# Shaping an antibody Fv against a HicB-like antitoxin

The binder covers a surface built from a helix, the strands beside it and nearby loops. The target is the HicB-like antitoxin domain-containing protein of Enterocloster bolteae, and this face of it is rich in acidic side chains, interspersed with histidines and nonpolar groups.

Target sequence: MTFTYPAVFTPHKNDKGYHVTFPDLQCCEADGPDLEDAVEHAREAAYNWLYLEIEEKTFEFPPQTHMEDIRLEEGEFLKHIMVTVKLLPDND

Starting antibody Fv: VH: EVQLVESGGGLVQPGGSLRLSCAASGFRFRKYAMHWVRQAPGKGLEWVASIITFRGETYYADSVKGRFTISADTSKNTAYLQMNSLRAEDTAVYYCARGLYFYSSYNLFDYWGQGTLVTVSS VL: DIQMTQSPSSLSASVGDRVTITCRASQSIYYKLAWYQQKPGKAPKLLIYSADRLQSGVPSRFSGSRSGTDFTLTISSLQPEDFATYYCQQSYSTPVTFGEGTKVEIK

Here is the predicted structure of the unmutated complex.
Amino acid sequence: MTFTYPAVFTPHKNDKGYHVTFPDLQCCEADGPDLEDAVEHAREAAYNWLYLEIEEKTFEFPPQTHMEDIRLEEGEFLKHIMVTVKLLPDND
Amino acid sequence: EVQLVESGGGLVQPGGSLRLSCAASGFRFRKYAMHWVRQAPGKGLEWVASIITFRGETYYADSVKGRFTISADTSKNTAYLQMNSLRAEDTAVYYCARGLYFYSSYNLFDYWGQGTLVTVSS
Amino acid sequence: DIQMTQSPSSLSASVGDRVTITCRASQSIYYKLAWYQQKPGKAPKLLIYSADRLQSGVPSRFSGSRSGTDFTLTISSLQPEDFATYYCQQSYSTPVTFGEGTKVEIK
Repeated sequence: MTFTYPAVFTPHKNDKGYHVTFPDLQCCEADGPDLEDAVEHAREAAYNWLYLEIEEKTFEFPPQTHMEDIRLEEGEFLKHIMVTVKLLPDND
Repeated sequence: EVQLVESGGGLVQPGGSLRLSCAASGFRFRKYAMHWVRQAPGKGLEWVASIITFRGETYYADSVKGRFTISADTSKNTAYLQMNSLRAEDTAVYYCARGLYFYSSYNLFDYWGQGTLVTVSS
Repeated sequence: DIQMTQSPSSLSASVGDRVTITCRASQSIYYKLAWYQQKPGKAPKLLIYSADRLQSGVPSRFSGSRSGTDFTLTISSLQPEDFATYYCQQSYSTPVTFGEGTKVEIK
């Protein structure tokens, strides 16, 4: 299954790197020392968040908030984070 | 609302055992880590143990390894701390705490219980 | 293990004062540092995480900063409810470690 969610990137004050939050994924955050690492860490955080929903078989995936509805502070920007969760059966 | 309620503290003799419970409500228990942090009277905070509830991975402070066991029952939204071979230096208020973030830092404690007192005295 | 050296151990201040508390990590912990406030008889409360991010519901007079392995908690204008003990904590790795605490007292 493939999921896409907007993520807010907040630069660290007077330093390199970013903190990342997901408006639609409660308590899903990441941090990285540069943009490439911050994106990778955000993808991993979202993967684990979504994997747990699939493992519990709840399948209650939040709807994606439209980017135009997301309020940003000065210096922040958005990226879509795409996550693929493989549903490979271990017990087939 | 998030709630964490510790129970099971009390007075115990050295070498004895106690089991602490932390009943959680108001959040998805398996999406968080659970922690025990203690504070001896008049002293600072000391991390004791952690469990990543959805994976069952556990971590312990060196001062308690081999004596304490952290566990979780996800069907009851409850974390436990089994304390064996208790010593006087284990005397403290024991707090349970929730890990704030998925992936980035299970070692942050965004909600804490009110604590339960454990006194180890002969 | 990562040692967190916190200073000062105590301070006295008046309402309205700017208060600065420092914490040094014994090795790099990147931004993986939190600040907690604890009042007598109460559980600690998270104030700041990731060195400089304010926890929801915490007043904006609290701020955090990082310079290498040195971390600072600042209260820009001390209020009566801010008299408490403050702890730093590294969230980088286990074993999780705290600073020794800074007690902020009314003058």

All structures and outcomes here come from a computational model, so they are plausible predictions that no experiment has checked. Binder residues carry the label VH (heavy chain) or VL (light chain), and unlabelled residues belong to the target. Numbering runs sequentially along each chain and follows no antibody scheme.

At the start, VH lies mainly along the helix, from His41 to Glu56, while VL covers the strands and the loops around His12 and Pro33. Each trial modifies the template, the best design so far, and is judged against it.

## Trial 1: VH Tyr32 and VL Ser50

This trial puts alanine in place of VH Tyr32, which rests against Cys27 from CDR-H1, and asparagine in place of VL Ser50, which only grazes His12, His19 and Asp31 from CDR-L2.

Predicted binding is about the same, and the starting design remains the template. The alanine has no lasting contact, while the asparagine lies against His19 and Asp31 and hydrogen-bonds to them. A loss at one site may offset a gain at the other, or neither may matter much.

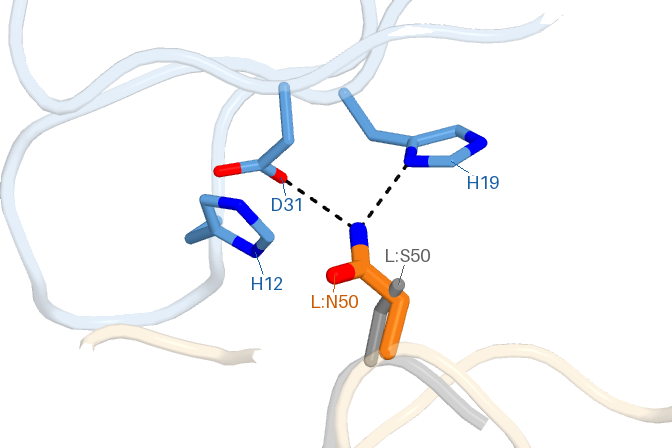
Asparagine (orange, new) in place of VL Ser50 (gray, old), with target His12, His19 and Asp31 in blue. Each close-up shows one of several predicted models, with close polar atoms joined by dashes; some don't hold up in repeat predictions, and the text doesn't count them.

## Trial 2: VH Tyr101, VL Tyr31 and VL Ser50

The mutations are phenylalanine in place of VH Tyr101, tryptophan in place of VL Tyr31 and threonine in place of the loosely engaged VL Ser50. VH Tyr101, in CDR-H3, touches and hydrogen-bonds to Glu29. VL Tyr31, in CDR-L1, lies against His12 and Asp15 and hydrogen-bonds to the latter.

The combination is predicted to impair binding and is dropped. The phenylalanine meets Asn48 instead of Glu29, the tryptophan spreads over His12, Asp15, Lys16 and Pro33, and the threonine touches His19. The tyrosines' hydrogen bonds disappear, as does the bond from VL Arg53 to His19. These polar losses may outweigh the added packing, though no single mutation can be blamed.

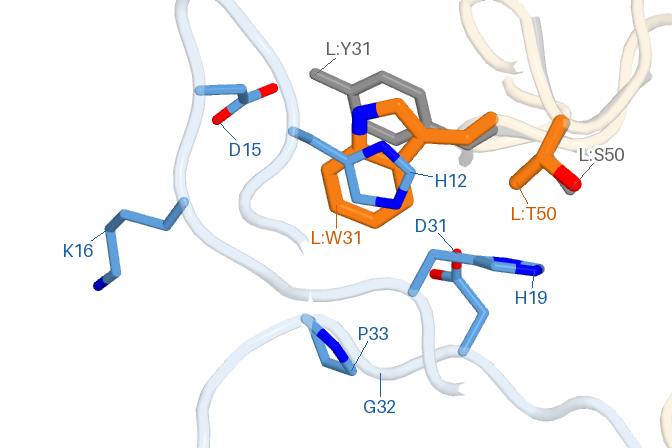
Tryptophan in place of VL Tyr31 and threonine in place of VL Ser50, near target His12, Asp15, Lys16, His19 and Pro33.

## Trial 3: VL Tyr31

Serine in place of VL Tyr31 keeps a hydroxyl but removes the ring that lies against His12 and Asp15.

The result is a large predicted loss, so the template stands. The model cannot place this variant on the target with confidence, leaving no new contacts to interpret. Serine is probably too short either to cover the target loop or to put its hydroxyl where tyrosine does.

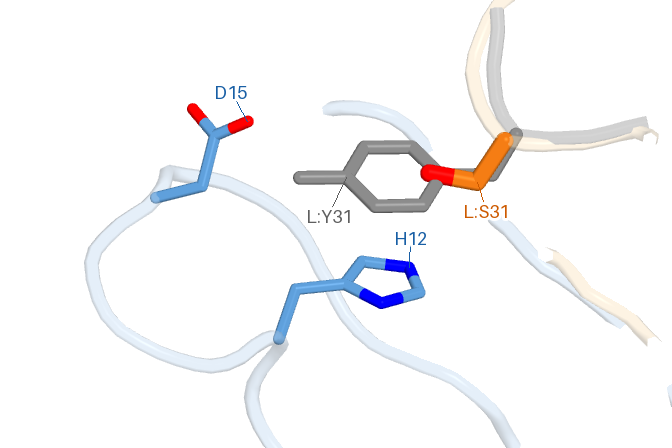
Serine in place of VL Tyr31, laid onto the template's pose beside target His12 and Asp15.

## Trial 4: VL Tyr31

Phenylalanine in place of VL Tyr31 is the complementary mutation: it keeps the ring and removes the hydroxyl that bonds to Asp15.

Predicted binding hardly changes, and the template keeps its tyrosine. The new ring still covers His12 and Asp15, and VL Tyr49 gains contact with His19. Taken with the serine result, this suggests that the ring does the main work and the hydrogen bond is dispensable. An exposed hydrogen bond often adds little, because water can satisfy the same groups.

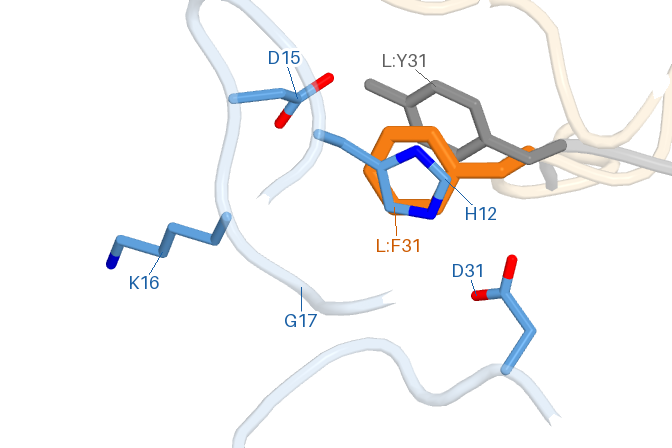
Phenylalanine in place of VL Tyr31, with target His12, Asp15, Lys16, Gly17 and Asp31.

## Trial 5: VH Lys31

Here the mutation is arginine in place of VH Lys31. This CDR-H1 lysine leans on Leu52 of the helix and forms a salt bridge with Glu53.

The variant is expected to be a stronger binder and becomes the template. Arginine keeps the lysine's contacts, and also lies against Trp49 and hydrogen-bonds to its backbone. Its broad, flat guanidinium group probably helps by serving the acid and the backbone at once. CDR-H3 shifts too, which may contribute: VH Tyr101 gains Ala45, and VH Phe102 trades Asn48 and Trp49 for His19 and Glu29.

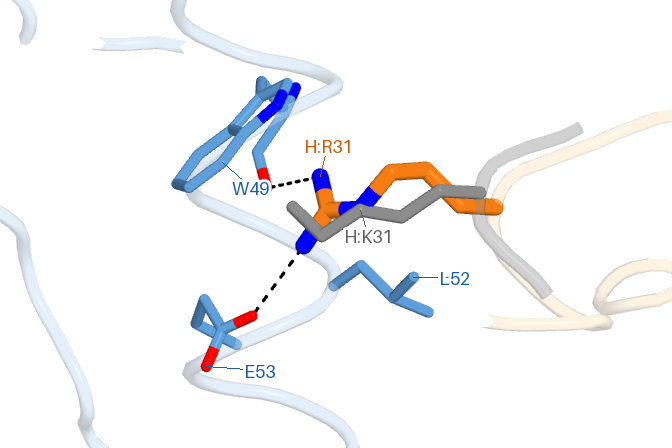
Arginine in place of VH Lys31, with target Trp49, Leu52 and Glu53.

## Trial 6: VL Tyr30 and VL Ser50

This trial pairs aspartate in place of VL Tyr30 with threonine in place of VL Ser50. In the current template, the CDR-L1 tyrosine covers Asp31, Gly32 and Pro33, with hydrogen bonds to Asp31 and the Gly32 backbone. The serine also bonds to Asp31.

The pair is predicted to strengthen binding, and both mutations are carried forward. The aspartate makes no persistent contact. The threonine fits against His19 and Asp31 and hydrogen-bonds to His19, while VL Tyr31 gains packing with Asp15 and Gly17, and VL Tyr49 with His19. VL may settle more snugly with threonine's extra methyl group and without the bulky ring, but their contributions cannot be separated.

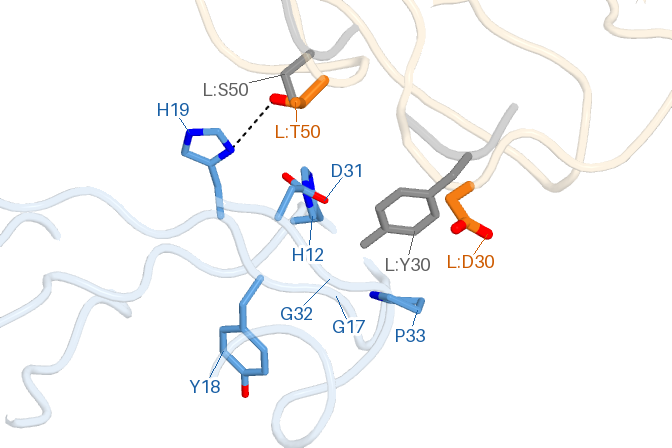
Aspartate in place of VL Tyr30 and threonine in place of VL Ser50, near target His19, Asp31, Gly32 and Pro33.

## Trial 7: VH Leu100 and VL Asp52

Tyrosine goes in place of VH Leu100, a CDR-H3 residue that brushes Cys27 and Glu29. Serine goes in place of VL Asp52, a CDR-L2 residue that touches and hydrogen-bonds to His12.

Predicted binding is much weaker, and neither mutation is kept. The tyrosine rests on Cys27, but the serine loses hold of His12, and other VL contacts with Gly17 and His19 fall away. The aspartate may help anchor VL, although the larger VH side chain could also disturb the fit.

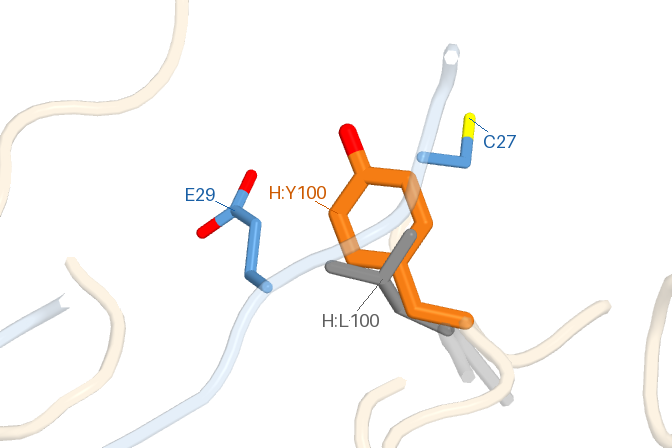
Tyrosine in place of VH Leu100, with target Cys27 and Glu29.

## Trial 8: VL Tyr31

Phenylalanine in place of VL Tyr31 returns on the updated template, where the tyrosine covers His12, Asp15 and Gly17 and bonds to Asp15.

There is no clear predicted gain or loss, so the template is unchanged. Phenylalanine covers the same residues and reaches Pro33 as well. Again the ring appears sufficient without its hydroxyl.

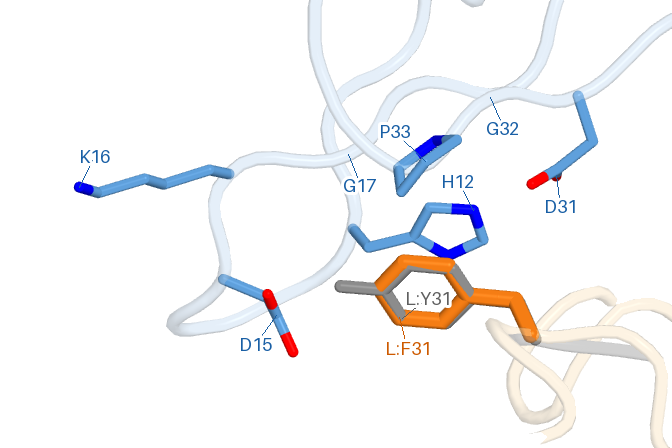
Phenylalanine in place of VL Tyr31, near target His12, Asp15, Gly17 and Pro33.

## Trial 9: VH Arg28 and VL Thr50

The mutations are aspartate in place of VH Arg28, which forms salt bridges from CDR-H1 to Glu53 and Glu56, and arginine in place of VL Thr50, which sits against His19 and Asp31.

This variant is expected to be a far weaker binder and is set aside. No reliable bound arrangement emerges, so any explanation rests on chemistry alone. Aspartate would face glutamates of like charge, and arginine may be too long for the space threonine occupies. Either could be responsible.

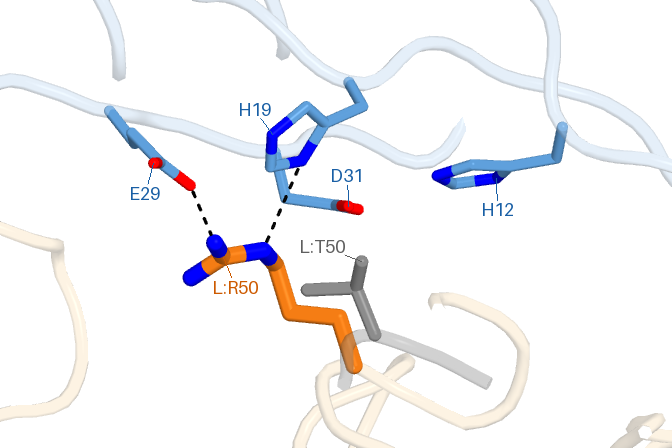
Arginine in place of VL Thr50, with target His12, His19, Glu29 and Asp31.

## Trial 10: VH Arg55

Tyrosine in place of VH Arg55 exchanges a charge for an aromatic ring in CDR-H2. In the template, the arginine only skims Asn48.

Binding is predicted to stay about level, and the mutation is not adopted. Tyrosine has the same marginal contact with Asn48, which suggests a peripheral position where neither side chain contributes much.

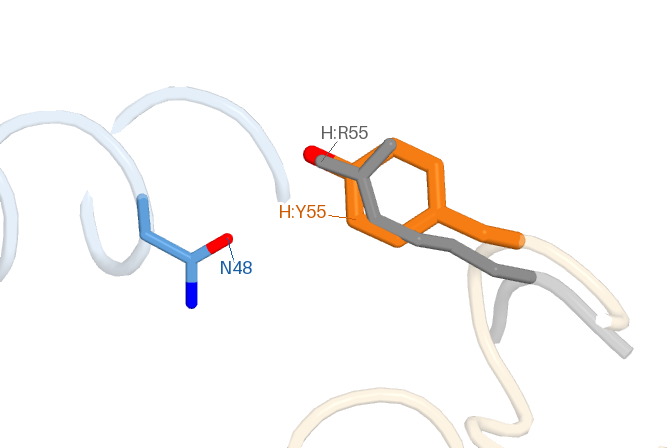
Tyrosine in place of VH Arg55, beside target Asn48.

## Trial 11: VH Arg28, VH Leu100 and VL Tyr31

This trial combines lysine in place of VH Arg28, isoleucine in place of VH Leu100 and glutamate in place of VL Tyr31. The arginine pairs with Glu53 and Glu56, the leucine grazes Cys27 and Glu29, and the tyrosine covers His12, Asp15 and Gly17.

Together they are predicted to weaken binding greatly, and the template stands. Lysine holds only Glu53, and isoleucine has no stable contact. Glutamate leaves the tyrosine's partners and lies against Asp31, a like charge. Repulsion and the missing ring are plausible causes, though the VH mutations may add to the cost.

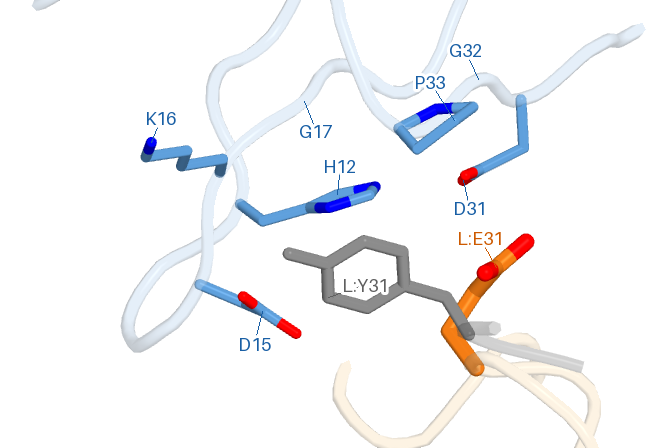
Glutamate in place of VL Tyr31, near target His12, Asp15, Gly17 and Asp31.

## Trial 12: VH Phe102 and VL Asp52

Leucine goes in place of VH Phe102, whose CDR-H3 ring lies across strand residues His19, Glu29, Ala30 and Asp31. Tyrosine goes in place of VL Asp52, the hydrogen-bond partner of His12.

The predicted loss is large, and both are discarded. Leucine reaches only Glu29 and Ala30. The tyrosine touches His12 and Asp15 but bonds to Asp15 instead of His12, and VL Tyr31 loses Gly17. A flat ring may cover the strands better than leucine does, or the His12 bond may matter, as trial 7 also hints.

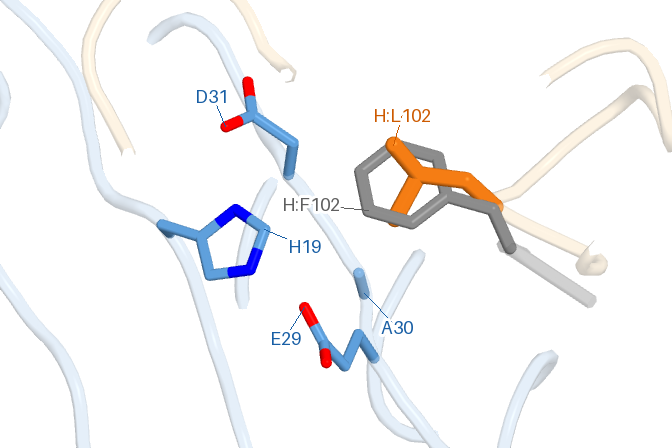
Leucine in place of VH Phe102, with target His19, Glu29, Ala30 and Asp31.

## Trial 13: VL Tyr31

Isoleucine in place of VL Tyr31 puts a branched, nonpolar side chain where the ring meets His12, Asp15 and Gly17.

This mutation is predicted to impair binding severely and is not kept. Isoleucine touches only Asp31, and VL Thr50 loses its contacts with His19 and Asp31. Since phenylalanine is tolerated here, the position seems to need the reach and flatness of a ring, beyond simple hydrophobicity.

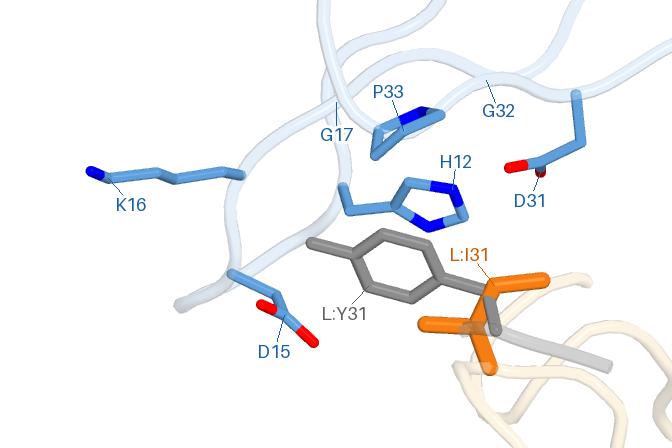
Isoleucine in place of VL Tyr31, near target His12, Asp15, Gly17 and Asp31.

## Trial 14: VH Arg30 and VH Arg31

CDR-H1 receives phenylalanine in place of VH Arg30 and proline in place of VH Arg31. The former arginine makes a salt bridge with Glu56, and the latter engages Trp49, Leu52 and Glu53.

Predicted binding is far weaker, so the template keeps both arginines. Phenylalanine lies against Leu52 and Glu55, and proline against Leu52. The salt bridges from these positions and the Trp49 backbone bond vanish, and VL loses contacts with Gly17 and His19. Nonpolar packing probably cannot replace charge pairing on this acidic helix, and proline may also distort the binder's loop.

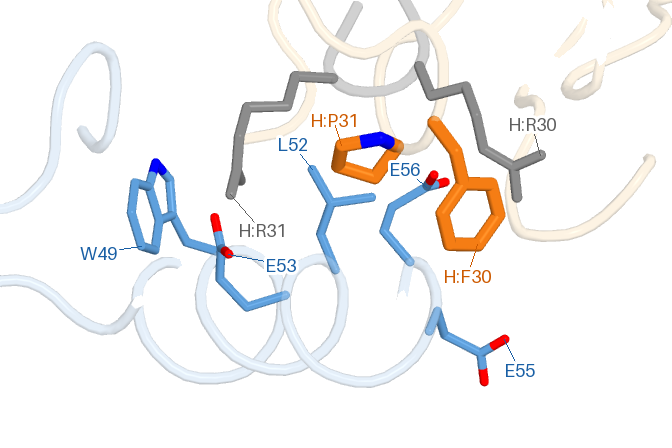
Phenylalanine in place of VH Arg30 and proline in place of VH Arg31, with target Trp49, Leu52, Glu53, Glu55 and Glu56.

## Trial 15: VH Arg55, VL Tyr31 and VL Ser91

The mutations are tyrosine in place of VH Arg55, phenylalanine in place of VL Tyr31 and aspartate in place of VL Ser91. The arginine skims Asn48, VL Tyr31 covers His12, Asp15 and Gly17, and the CDR-L3 serine has no regular target partner.

The combination is predicted to improve binding and becomes the template. VH Tyr55 only brushes Asn48 and Tyr51, VL Phe31 adds Pro33 to the ring's contacts, and VL Asp91 makes no lasting contact. The first two mutations are each neutral alone on the same template, which points to the aspartate or to a joint effect. The contacts do not explain the gain.

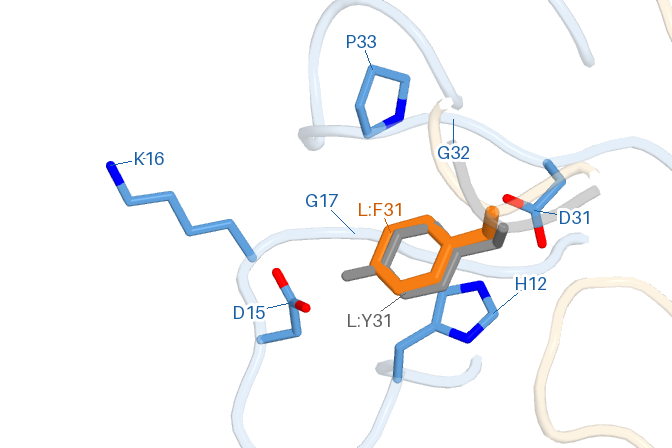
Phenylalanine in place of VL Tyr31, beside target His12, Asp15, Gly17 and Pro33.

## The resulting design

The design from trial 15 is the best overall. It has a confidently modelled interface and is expected to be a much stronger binder than the starting Fv. Its new residues are VH Arg31, VH Tyr55, VL Asp30, VL Phe31, VL Thr50 and VL Asp91.

Final sequence: VH: EVQLVESGGGLVQPGGSLRLSCAASGFRFRRYAMHWVRQAPGKGLEWVASIITFYGETYYADSVKGRFTISADTSKNTAYLQMNSLRAEDTAVYYCARGLYFYSSYNLFDYWGQGTLVTVSS VL: DIQMTQSPSSLSASVGDRVTITCRASQSIDFKLAWYQQKPGKAPKLLIYTADRLQSGVPSRFSGSRSGTDFTLTISSLQPEDFATYYCQQDYSTPVTFGEGTKVEIK

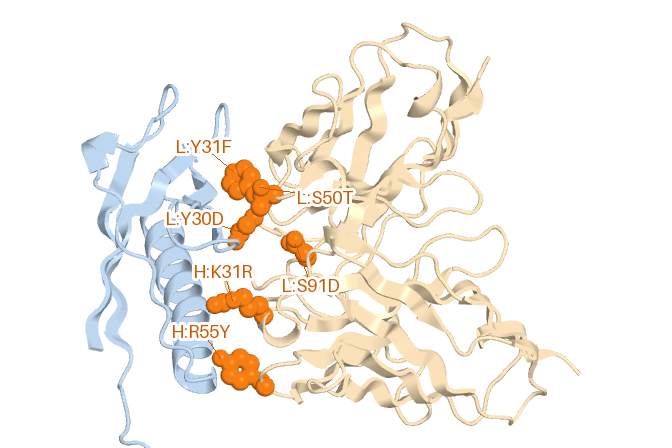
The whole final complex, with the target pale blue, the binder pale orange and the side chains that differ from the start as orange spheres.

## What this target wants from a binder

Along the helix, the predictions favor positive charge, with VH Arg28, VH Arg30 and VH Arg31 facing the acidic patch of Glu53 and Glu56. The clearest evidence is for VH Arg31, which outperforms lysine and also reaches Trp49. Over the loop bearing His12 and Asp15, they favor tyrosine or phenylalanine at VL position 31.

On the strands, the favored design places the ring of VH Phe102 and the compact VL Thr50 against His19 and Asp31, while nearby VL Asp52 hydrogen-bonds to His12. These preferences are less certain because they come from combined mutations. VH position 55 accepts either arginine or tyrosine, and VL position 30 can do without its ring.

The predictions argue against small or branched aliphatic side chains at VL position 31. Less directly, they also warn against an acid there, against stripping positive charge from CDR-H1, and against giving up the VH Phe102 ring or the hydrogen bond to His12.